Target, protein GrpE from Bifidobacterium pseudolongum: MSEFNKDDYLNDLPDADELAAGQVAPEDGAGEAQPEANNDAQSSEEQGVQRPNEEPATPEEGEEADSVDGKLTPLGQAKKEAAEYLEALQRERAEFINYRNRTKKDMERARQQGIIDVLAAELPALDDIDRIREHGGEMDESFQAVAAKIDKAFEKFGVEKFGVKGEDFDPTRHDAILHKPDPQAEKATVDTVVEAGYRIGDRVIRAARVVVASPQE

Starting design, a 93-residue minibinder: MDVEEAERRVKEAFRRLFDGEITAEEADREFERIKEELEEEMDEFYARGIVALLVVLYHLKFAGLLDGSFDELLDDVVRQGKRFLERRKRRSR

A model of the two together, with the target as the first chain:
């Protein structure tokens, strides 16, 4: 019993762009690729046409024209049907690849949203961990190592923790709770970090809460 | 309360949360209770840190966002909590 495995077939298909670029233009000239898919043959028989001649090596035009007296000949009808089947197959494969790609994108967005939801829910716990990392001169190296591994777990999913004293103030990433005049500042910079900021890709999950050292106005 | 009991209660709170038996607010109240009970056994600062680590790790685990390194990370957290308990006992006698 041989079964067509849809999952294997679908997983082997190229992306829609590659398919549209000519998947069905087999430059291989796979003439031996005997398309006993036979859908074309069955369709030809349903048209009830006579095909007394094959295309032998005759260099002349086919012995049977595609149209005679304003009506398709058997060869013309078979060519039309073959072209229609090919176009339908190409469209079906492209739709299938597009569906697969959209499904993959949807799953990745859902996973990314799950990461964002955990991060947002656990910001207070992450802030507690940060306070312990900053405060403990007696902080055990093991606590630091575990906290760093948690940071790495988030980083593995593309989460970036930001808000470091001395970095340039960026209103898209920082929430200034206070602007402090600083005669030595040449531009707005982060002076104190109250809460770290987090982003994933270009999306800011929480701005860093900072005190900004501002140039004298 | 010891660190292994704290870990078990954090795990159970997340199980109930993800099974829909309790709300996020109820889970947060349980985490606060765990912190308060652990503070009786070790420095408040360290107790809150250990519970925070457990909460983040288990949330990531239940959300399906941790891979095969979870057991190692969990063991590290529990070991660190035990060291805090031992350090507290040495200092207080």
């Amino acid at each position: 019993m041989s079964e067509f495995n849809k999952d294997d077939y679908l997983n082997d298909l190229p992306d829609a762009d590659e398919l549209a670029a000519g998947q069905v233009a087999p430059e291989d000239g796979a003439g031996e690729a005997q398309p006993e898919a036979n859908n074309d043959a069955q369709s030809s028989e349903e048209q009830g046409v006579q095909r007394p001649n094959e295309e032998p090596a005759t260099p002349e035009e086919g012995e049977e024209a595609d149209s005679v007296d304003g009506k398709l000949t058997p060869l013309g009808q078979a060519k039309k049907e073959a072209a229609e089947y090919l176009e339908a197959l190409q469209r079906e494969r492209a739709e299938f690849i597009n569906y697969r790609n959209r499904t993959k994108k949807d799953m990745e967005r859902a996973r990314q949203q799950g990461i964002i939801d955990v991060l947002a829910a656990e910001l207070p716990a992450l802030d507690d961990i940060d306070r312990i990392r900053e405060h403990g001169g007696e902080m055990d190296e093991s606590f630091q190592a575990v906290a760093a591994k948690i940071d790495k777990a988030f980083e593995k999913f593309g989460v970036e923790k930001f808000g470091v004293k001395g970095e340039d103030f960026d209103p898209t990433r920082h929430d200034a709770i206070l602007h402090k005049p600083d005669p030595q500042a040449e531009k707005a910079t982060v002076d104190t970090v109250v809460e770290a900021g987090y982003r994933i890709g270009d999306r800011v999950i929480r701005a860093a809460r900072v005190v900004v050292a501002s140039p004298q106005e | 309360m010891d660190v292994e009991e704290a870990e078990r209660r954090v795990k159970e709170a997340f199980r109930r949360l993800f099974d829909g038996e309790i709300t996020a607010e109820e889970a947060d109240r349980e985490f606060e209770r765990i912190k308060e009970e652990l503070e009786e056994e070790m420095d408040e600062f360290y107790a809150r840190g250990i519970v925070a680590l457990l909460v983040v790790l288990y949330h990531l685990k239940f959300a399906g966002l941790l891979d095969g390194s979870f057991d190692e990370l969990l063991d590290d957290v529990v070991r660190q909590g035990k060291r805090f308990l031992e350090r507290r006992k040495r200092r207080s006698r």

The site was a mostly helical surface of GrpE, with a hydrophobic strip (I115, V118, A125, L126, I129, I132, F143, V146, I150, F154, F157) bordered by charged residues such as E122, D128, D140 and K149. The binder covered it with helices 3 and 4 and the loop between them. All structures and binding outcomes here were computed, and none came from an assay.

Round 1 tried L53M/V55Y in binder helix 3, and predicted affinity stayed about level. M53 kept the leucine's contacts with target I129 and F143 but traded I150 for V146 and A147. V55 had only grazed target E122, whereas Y55 lay against E122 and A125 and hydrogen-bonded to the A121 backbone. Binder L60, meanwhile, lost target V118. The starting sequence remained the working design.

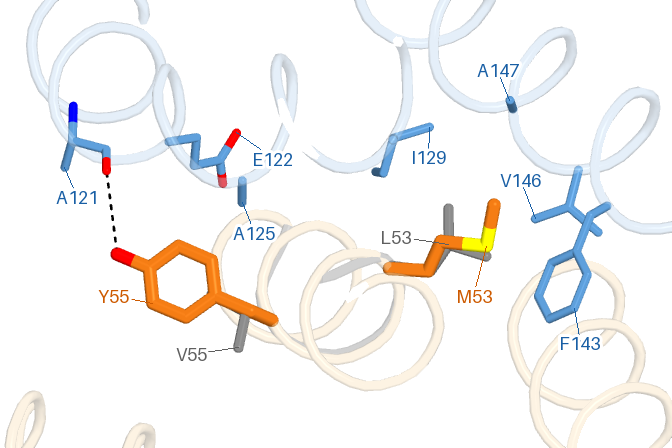
L53M/V55Y, with old side chains in gray, new ones in orange and target residues, including E122, A125, I129 and F143, in blue. The close-ups each come from a single predicted structure, whose polar contacts are dashed; the description keeps to bonds found in a majority of the models.

In round 2, L53W/V55N underperformed in silico. W53 reached target V146 and A147 on top of the leucine's partners, while N55 still only brushed E122. Binder L60 gained target F157, but binder V77 lost V146. The indole may have crowded the interface, though asparagine's poor helix propensity could also have contributed.

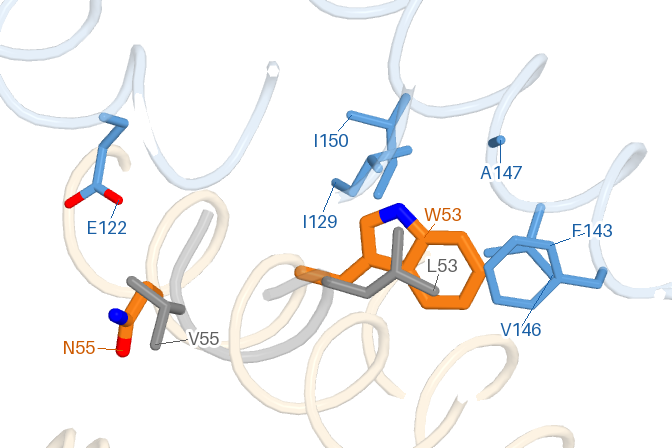
L53W/V55N with target E122, I129, F143, V146, A147 and I150.

Round 3, L60E/D67R, was far less likely to bind, by the model, and gave no reliable pose. Binder L60, in helix 3, had rested on target V118 and F154, and loop residue D67 had paired with target K156. Burying a carboxylate among hydrophobic groups was probably costly, and arginine beside a lysine may have added repulsion.

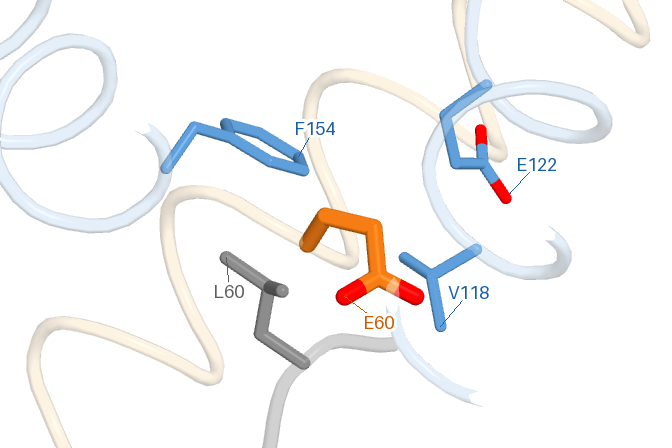
L60E laid onto the earlier pose, near target V118, E122 and F154.

With D67N/L73I in round 4, the predicted effect was about neutral. The loop gave up its salt bridge to target K156, and position 73 in helix 4 lost its contact with target K149. Neither new residue found a steady partner, which suggested that both contacts were dispensable.

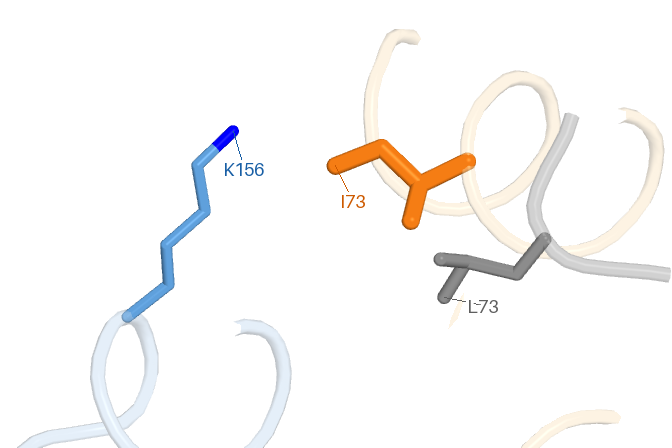
L73I, with the old binder laid onto the new pose and target K156 drawn.

Round 5 made two loop mutations, L65I/D67E, and the modelled interaction was essentially unchanged. I65 retained target I115, V118 and F157 and added G114. The longer E67 bridged to target R111 as well as K156. Both kept their chemical character, and the extra contacts brought no evident benefit.

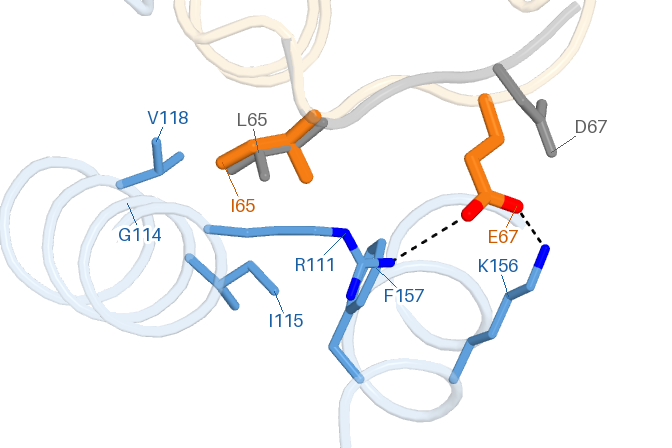
L65I/D67E with target R111, G114, I115, V118, K156 and F157.

For G49N/R87Y in round 6, predicted affinity fell sharply, and the binder could not be placed with confidence. Binder G49, in helix 3, had sat just within reach of target I132 and F143, where an amide may have had little room. R87, in helix 4, had held target D140 and the E138 backbone, and tyrosine could not supply its charge. Either mutation could have been responsible.

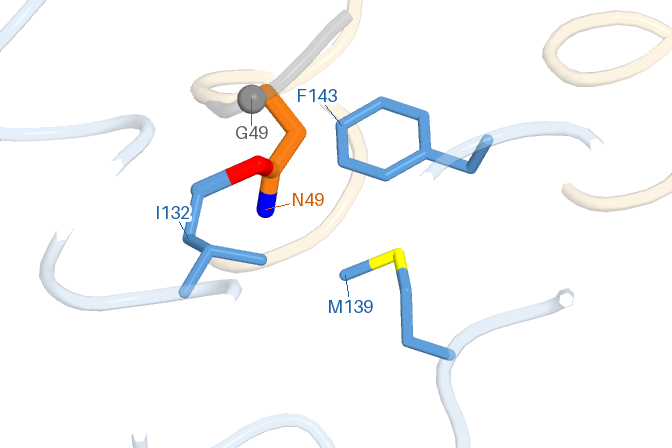
G49N beside target I132, M139 and F143.

Round 7 tested V56L/L65Q, with a strongly negative predicted effect and no dependable pose. Binder V56 had nestled against target L126, I150 and F154, so leucine may have been the wrong shape there. Glutamine at 65 also put a polar group where leucine had covered target I115, V118 and F157.

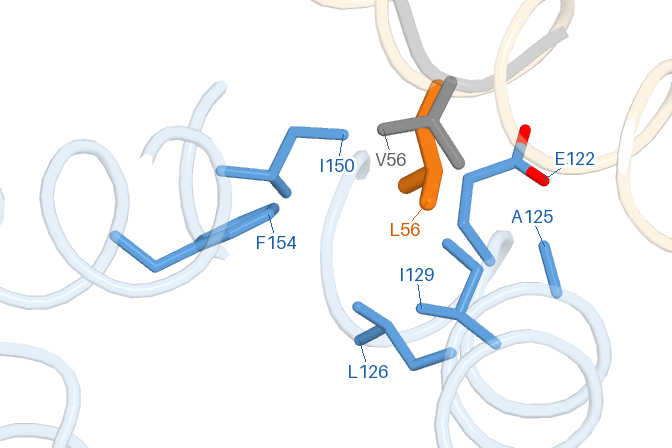
V56L among target residues including L126, I129, I150 and F154.

In round 8, R48E/L66Y made the modelled interaction much weaker, and the pose shifted. Binder R48, in helix 3, had lightly touched target D128 and I132. E48 formed a salt bridge with target R131 but sat close to the like-charged D128, a plausible source of the penalty. In the loop, L66 had skimmed target A153, and Y66 made no lasting contact.

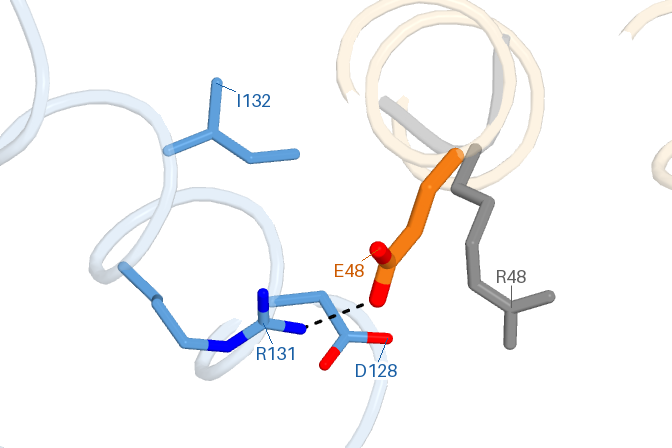
R48E near target D128, R131 and I132, with the old binder laid onto the new pose.

Round 9, L53K/Q80K, underperformed badly in silico, leaving no trustworthy pose. Lysine at 53 would have faced target I129, F143 and I150, which offered nothing to compensate a buried charge. The helix 4 mutation also removed a glutamine that had hydrogen-bonded to target S142 and touched D140 and F143, so the blame may have been shared.

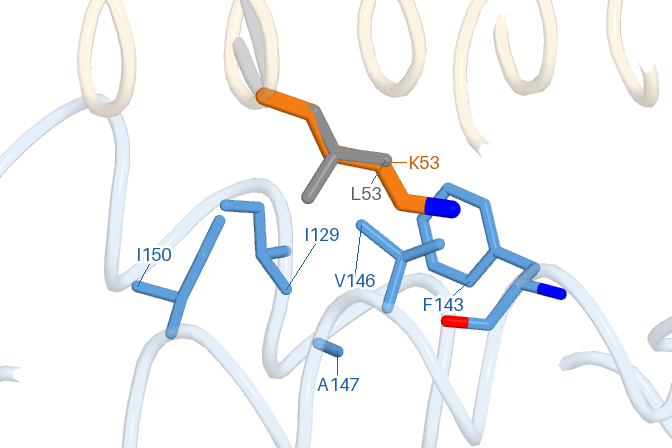
L53K laid onto the earlier pose, with target I129, F143, V146, A147 and I150.

L65S/R91F, in round 10, left the design much less likely to bind, by the model, which could not settle on a pose. Binder R91, near the end of helix 4, had no steady partner. The likelier culprit was therefore serine at 65, small and polar in place of a leucine covering target I115, V118 and F157.

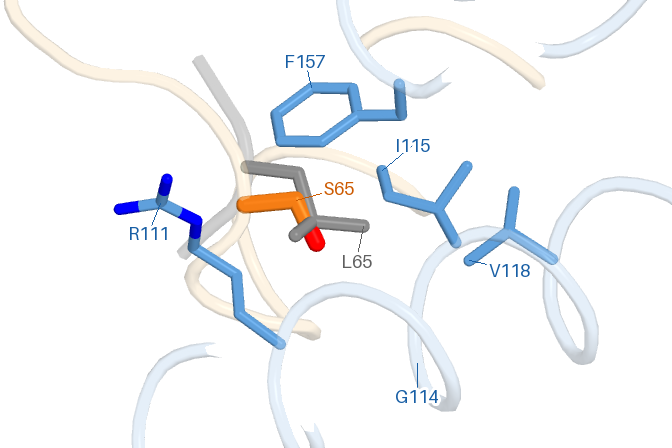
L65S with target R111, G114, I115, V118 and F157.

Round 11 tried G49A/R87K, and predicted affinity fell. A49 made fuller contact with target I132 and F143 than glycine had, but binder V77 lost target V146. K87 kept the salt bridge to target D140 and dropped the hydrogen bond to the E138 backbone. Even a methyl at 49 may have been unwelcome, or arginine's extra hydrogen bonding may have mattered.

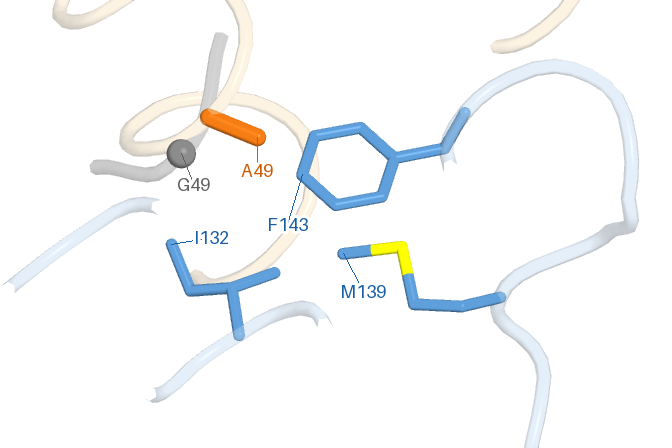
G49A beside target I132, M139 and F143.

Round 12 tried F45R/Y46S in helix 3, and predicted affinity rose. R45 lay against target I132 and H135 as the phenylalanine had, and added a hydrogen bond to H135. Arginine's aliphatic stem and polar tip plausibly suited this edge of the hydrophobic strip. S46 gave up a marginal contact with target E138. Elsewhere, binder K35 paired with target D128 and binder L65 reached G114. Neither mutation was tested alone, and both went into the new working design.

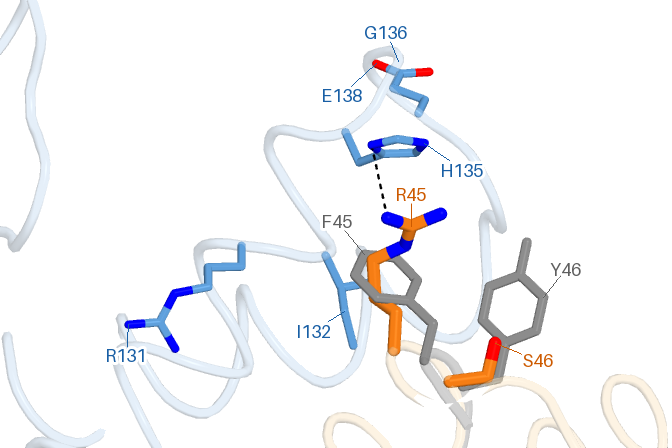
F45R/Y46S with target R131, I132, H135, G136 and E138.

Against that design, F14Y/E72D in round 13 had a negative predicted effect. In helix 1, Y14 turned a faint contact with target E122 into a hydrogen bond. In helix 4, the shorter D72 lost a slight contact with target K149, and binder L65 slipped off G114. The new hydrogen bond did not make the pair an improvement, and these small changes did not clearly explain the drop.

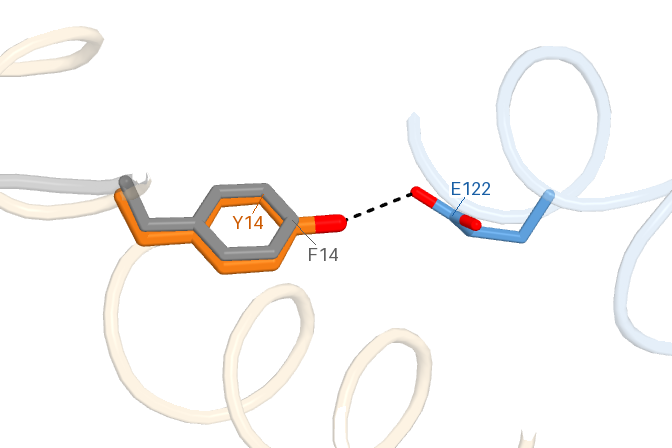
F14Y next to target E122.

Round 14 introduced V56S/L57Y, and the modelled interaction became far weaker, with no credible pose. In the working design, V56 touched target E122, I150 and F154, and L57 touched I150. Serine probably left the middle of the interface underfilled and too polar, while tyrosine may have been too bulky beside it.

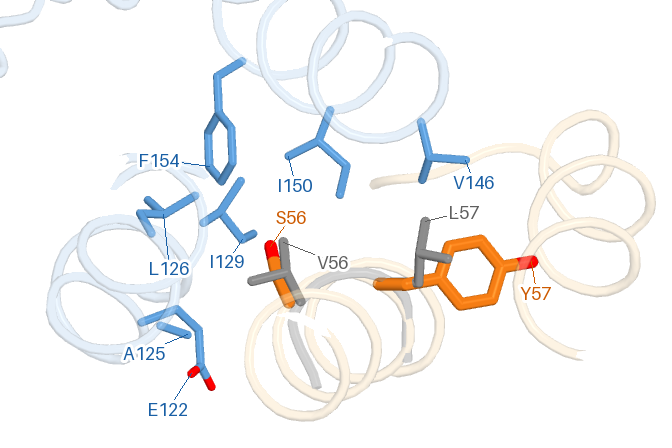
V56S/L57Y laid onto the earlier pose, with target residues including E122, L126, I150 and F154.

In round 15, L65I/L73D performed on a par with the working design in silico. I65 kept target G114 and I115 and gained a backbone hydrogen bond with R111. D73 kept the leucine's contacts with target V146 and K149 and added a salt bridge to the latter, while binder D76 lost V146. The nearby lysine may have made an acid tolerable at 73. Neither mutation was kept.

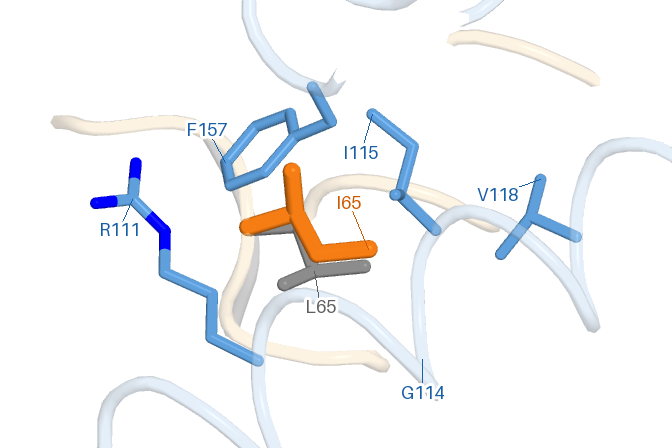
L65I with target R111, G114, I115, V118 and F157.

Round 16, R48M/L53M, left predicted affinity about where it was. Binder R48 had by now formed a salt bridge with target D128, which M48 exchanged for packing against D128 and I132. Binder K35 lost its bridge to D128 too. M53 held target I129 and V146 and swapped F143 for A147 and I150. New packing may have offset the lost ion pairs, and the working design stayed as it was.

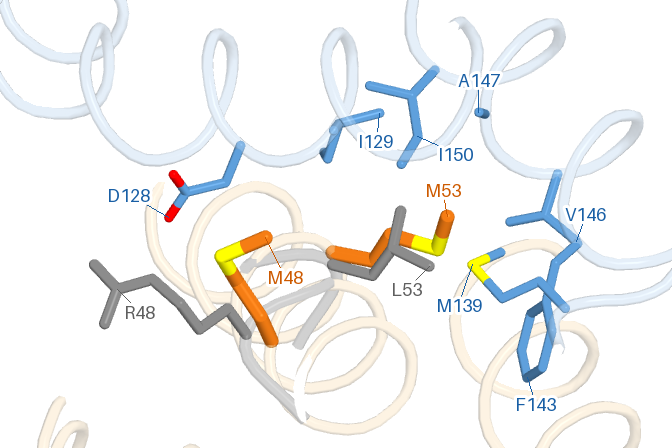
R48M/L53M with target residues including D128, I129, F143, V146 and I150.

With L17Y/V55R in round 17, the modelled interaction got stronger. Where valine had hardly reached target E122, R55 lay along E122 and A125 and formed a salt bridge with the glutamate. Binder R48 gained packing against target D128, although K35 lost D128 and L65 lost G114. Position 17, in helix 1, had no steady target contact before or after, so R55 was the likelier contributor, though an indirect effect of Y17 remained possible. Both mutations were carried forward.

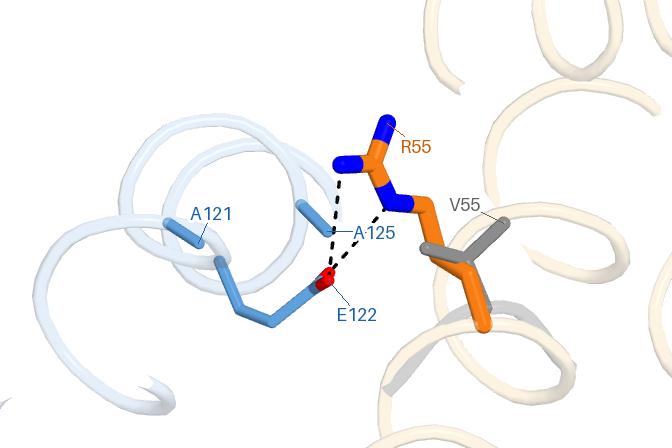
V55R with target A121, E122 and A125.

Round 18 tested R48N/L57K, which underperformed the working design in silico. N48 only grazed target D128, losing the arginine's salt bridge and packing, and K57 lost the leucine's contact with target I150. Binder R55 also came off target A125, and V56 off E122 and L126, while binder F70 picked up A153. Helix 3 seemed to have loosened its hold on the strip.

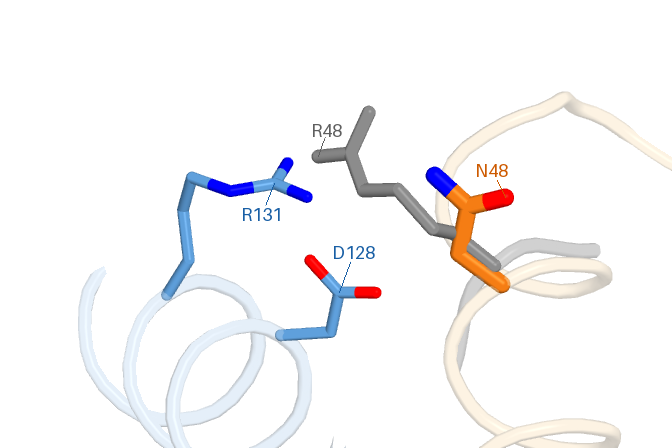
R48N near target D128 and R131.

The best design overall came from round 17 and carried L17Y/F45R/Y46S/V55R. By the model, it was far more likely to bind than the start, and its interface was predicted with confidence.

Final sequence: MDVEEAERRVKEAFRRYFDGEITAEEADREFERIKEELEEEMDERSARGIVALLRVLYHLKFAGLLDGSFDELLDDVVRQGKRFLERRKRRSR

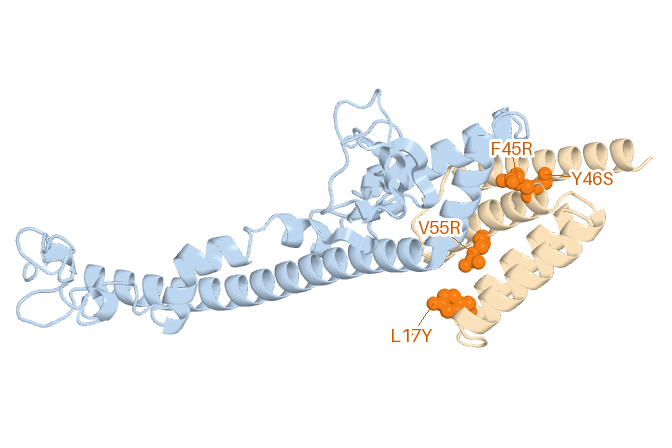
The whole final complex, with the target in pale blue, the binder in pale orange and side chains that differ from the start as orange spheres.

Since every round changed two residues, the preferences of single positions remained inferences. The predictions favored a nonpolar face on binder helix 3, with A52, L53, V56, L57 and L60 covering the target strip from V118 and F154 to I129 and F143. They also favored leucine or isoleucine at loop position 65, beside target I115. Size appeared to matter too: methionine was tolerated at 53, but variants with tryptophan there, leucine at 56, or alanine or asparagine in place of G49 all lost ground.

Around that core, the predictions favored long side chains able to pack and make polar contacts at once: binder R45 at target I132 and H135, R48 at D128, and R55, alongside H59, at E122. Binder helix 4 added Q80 against target F143, R83 at D140 and R87 at the E138 backbone, while binder positions 67 and 73 accepted several substitutions. The things to avoid, on these predictions, were charged or polar residues at binder positions 53, 56, 57, 60 and 65, and an acid at 48 facing target D128.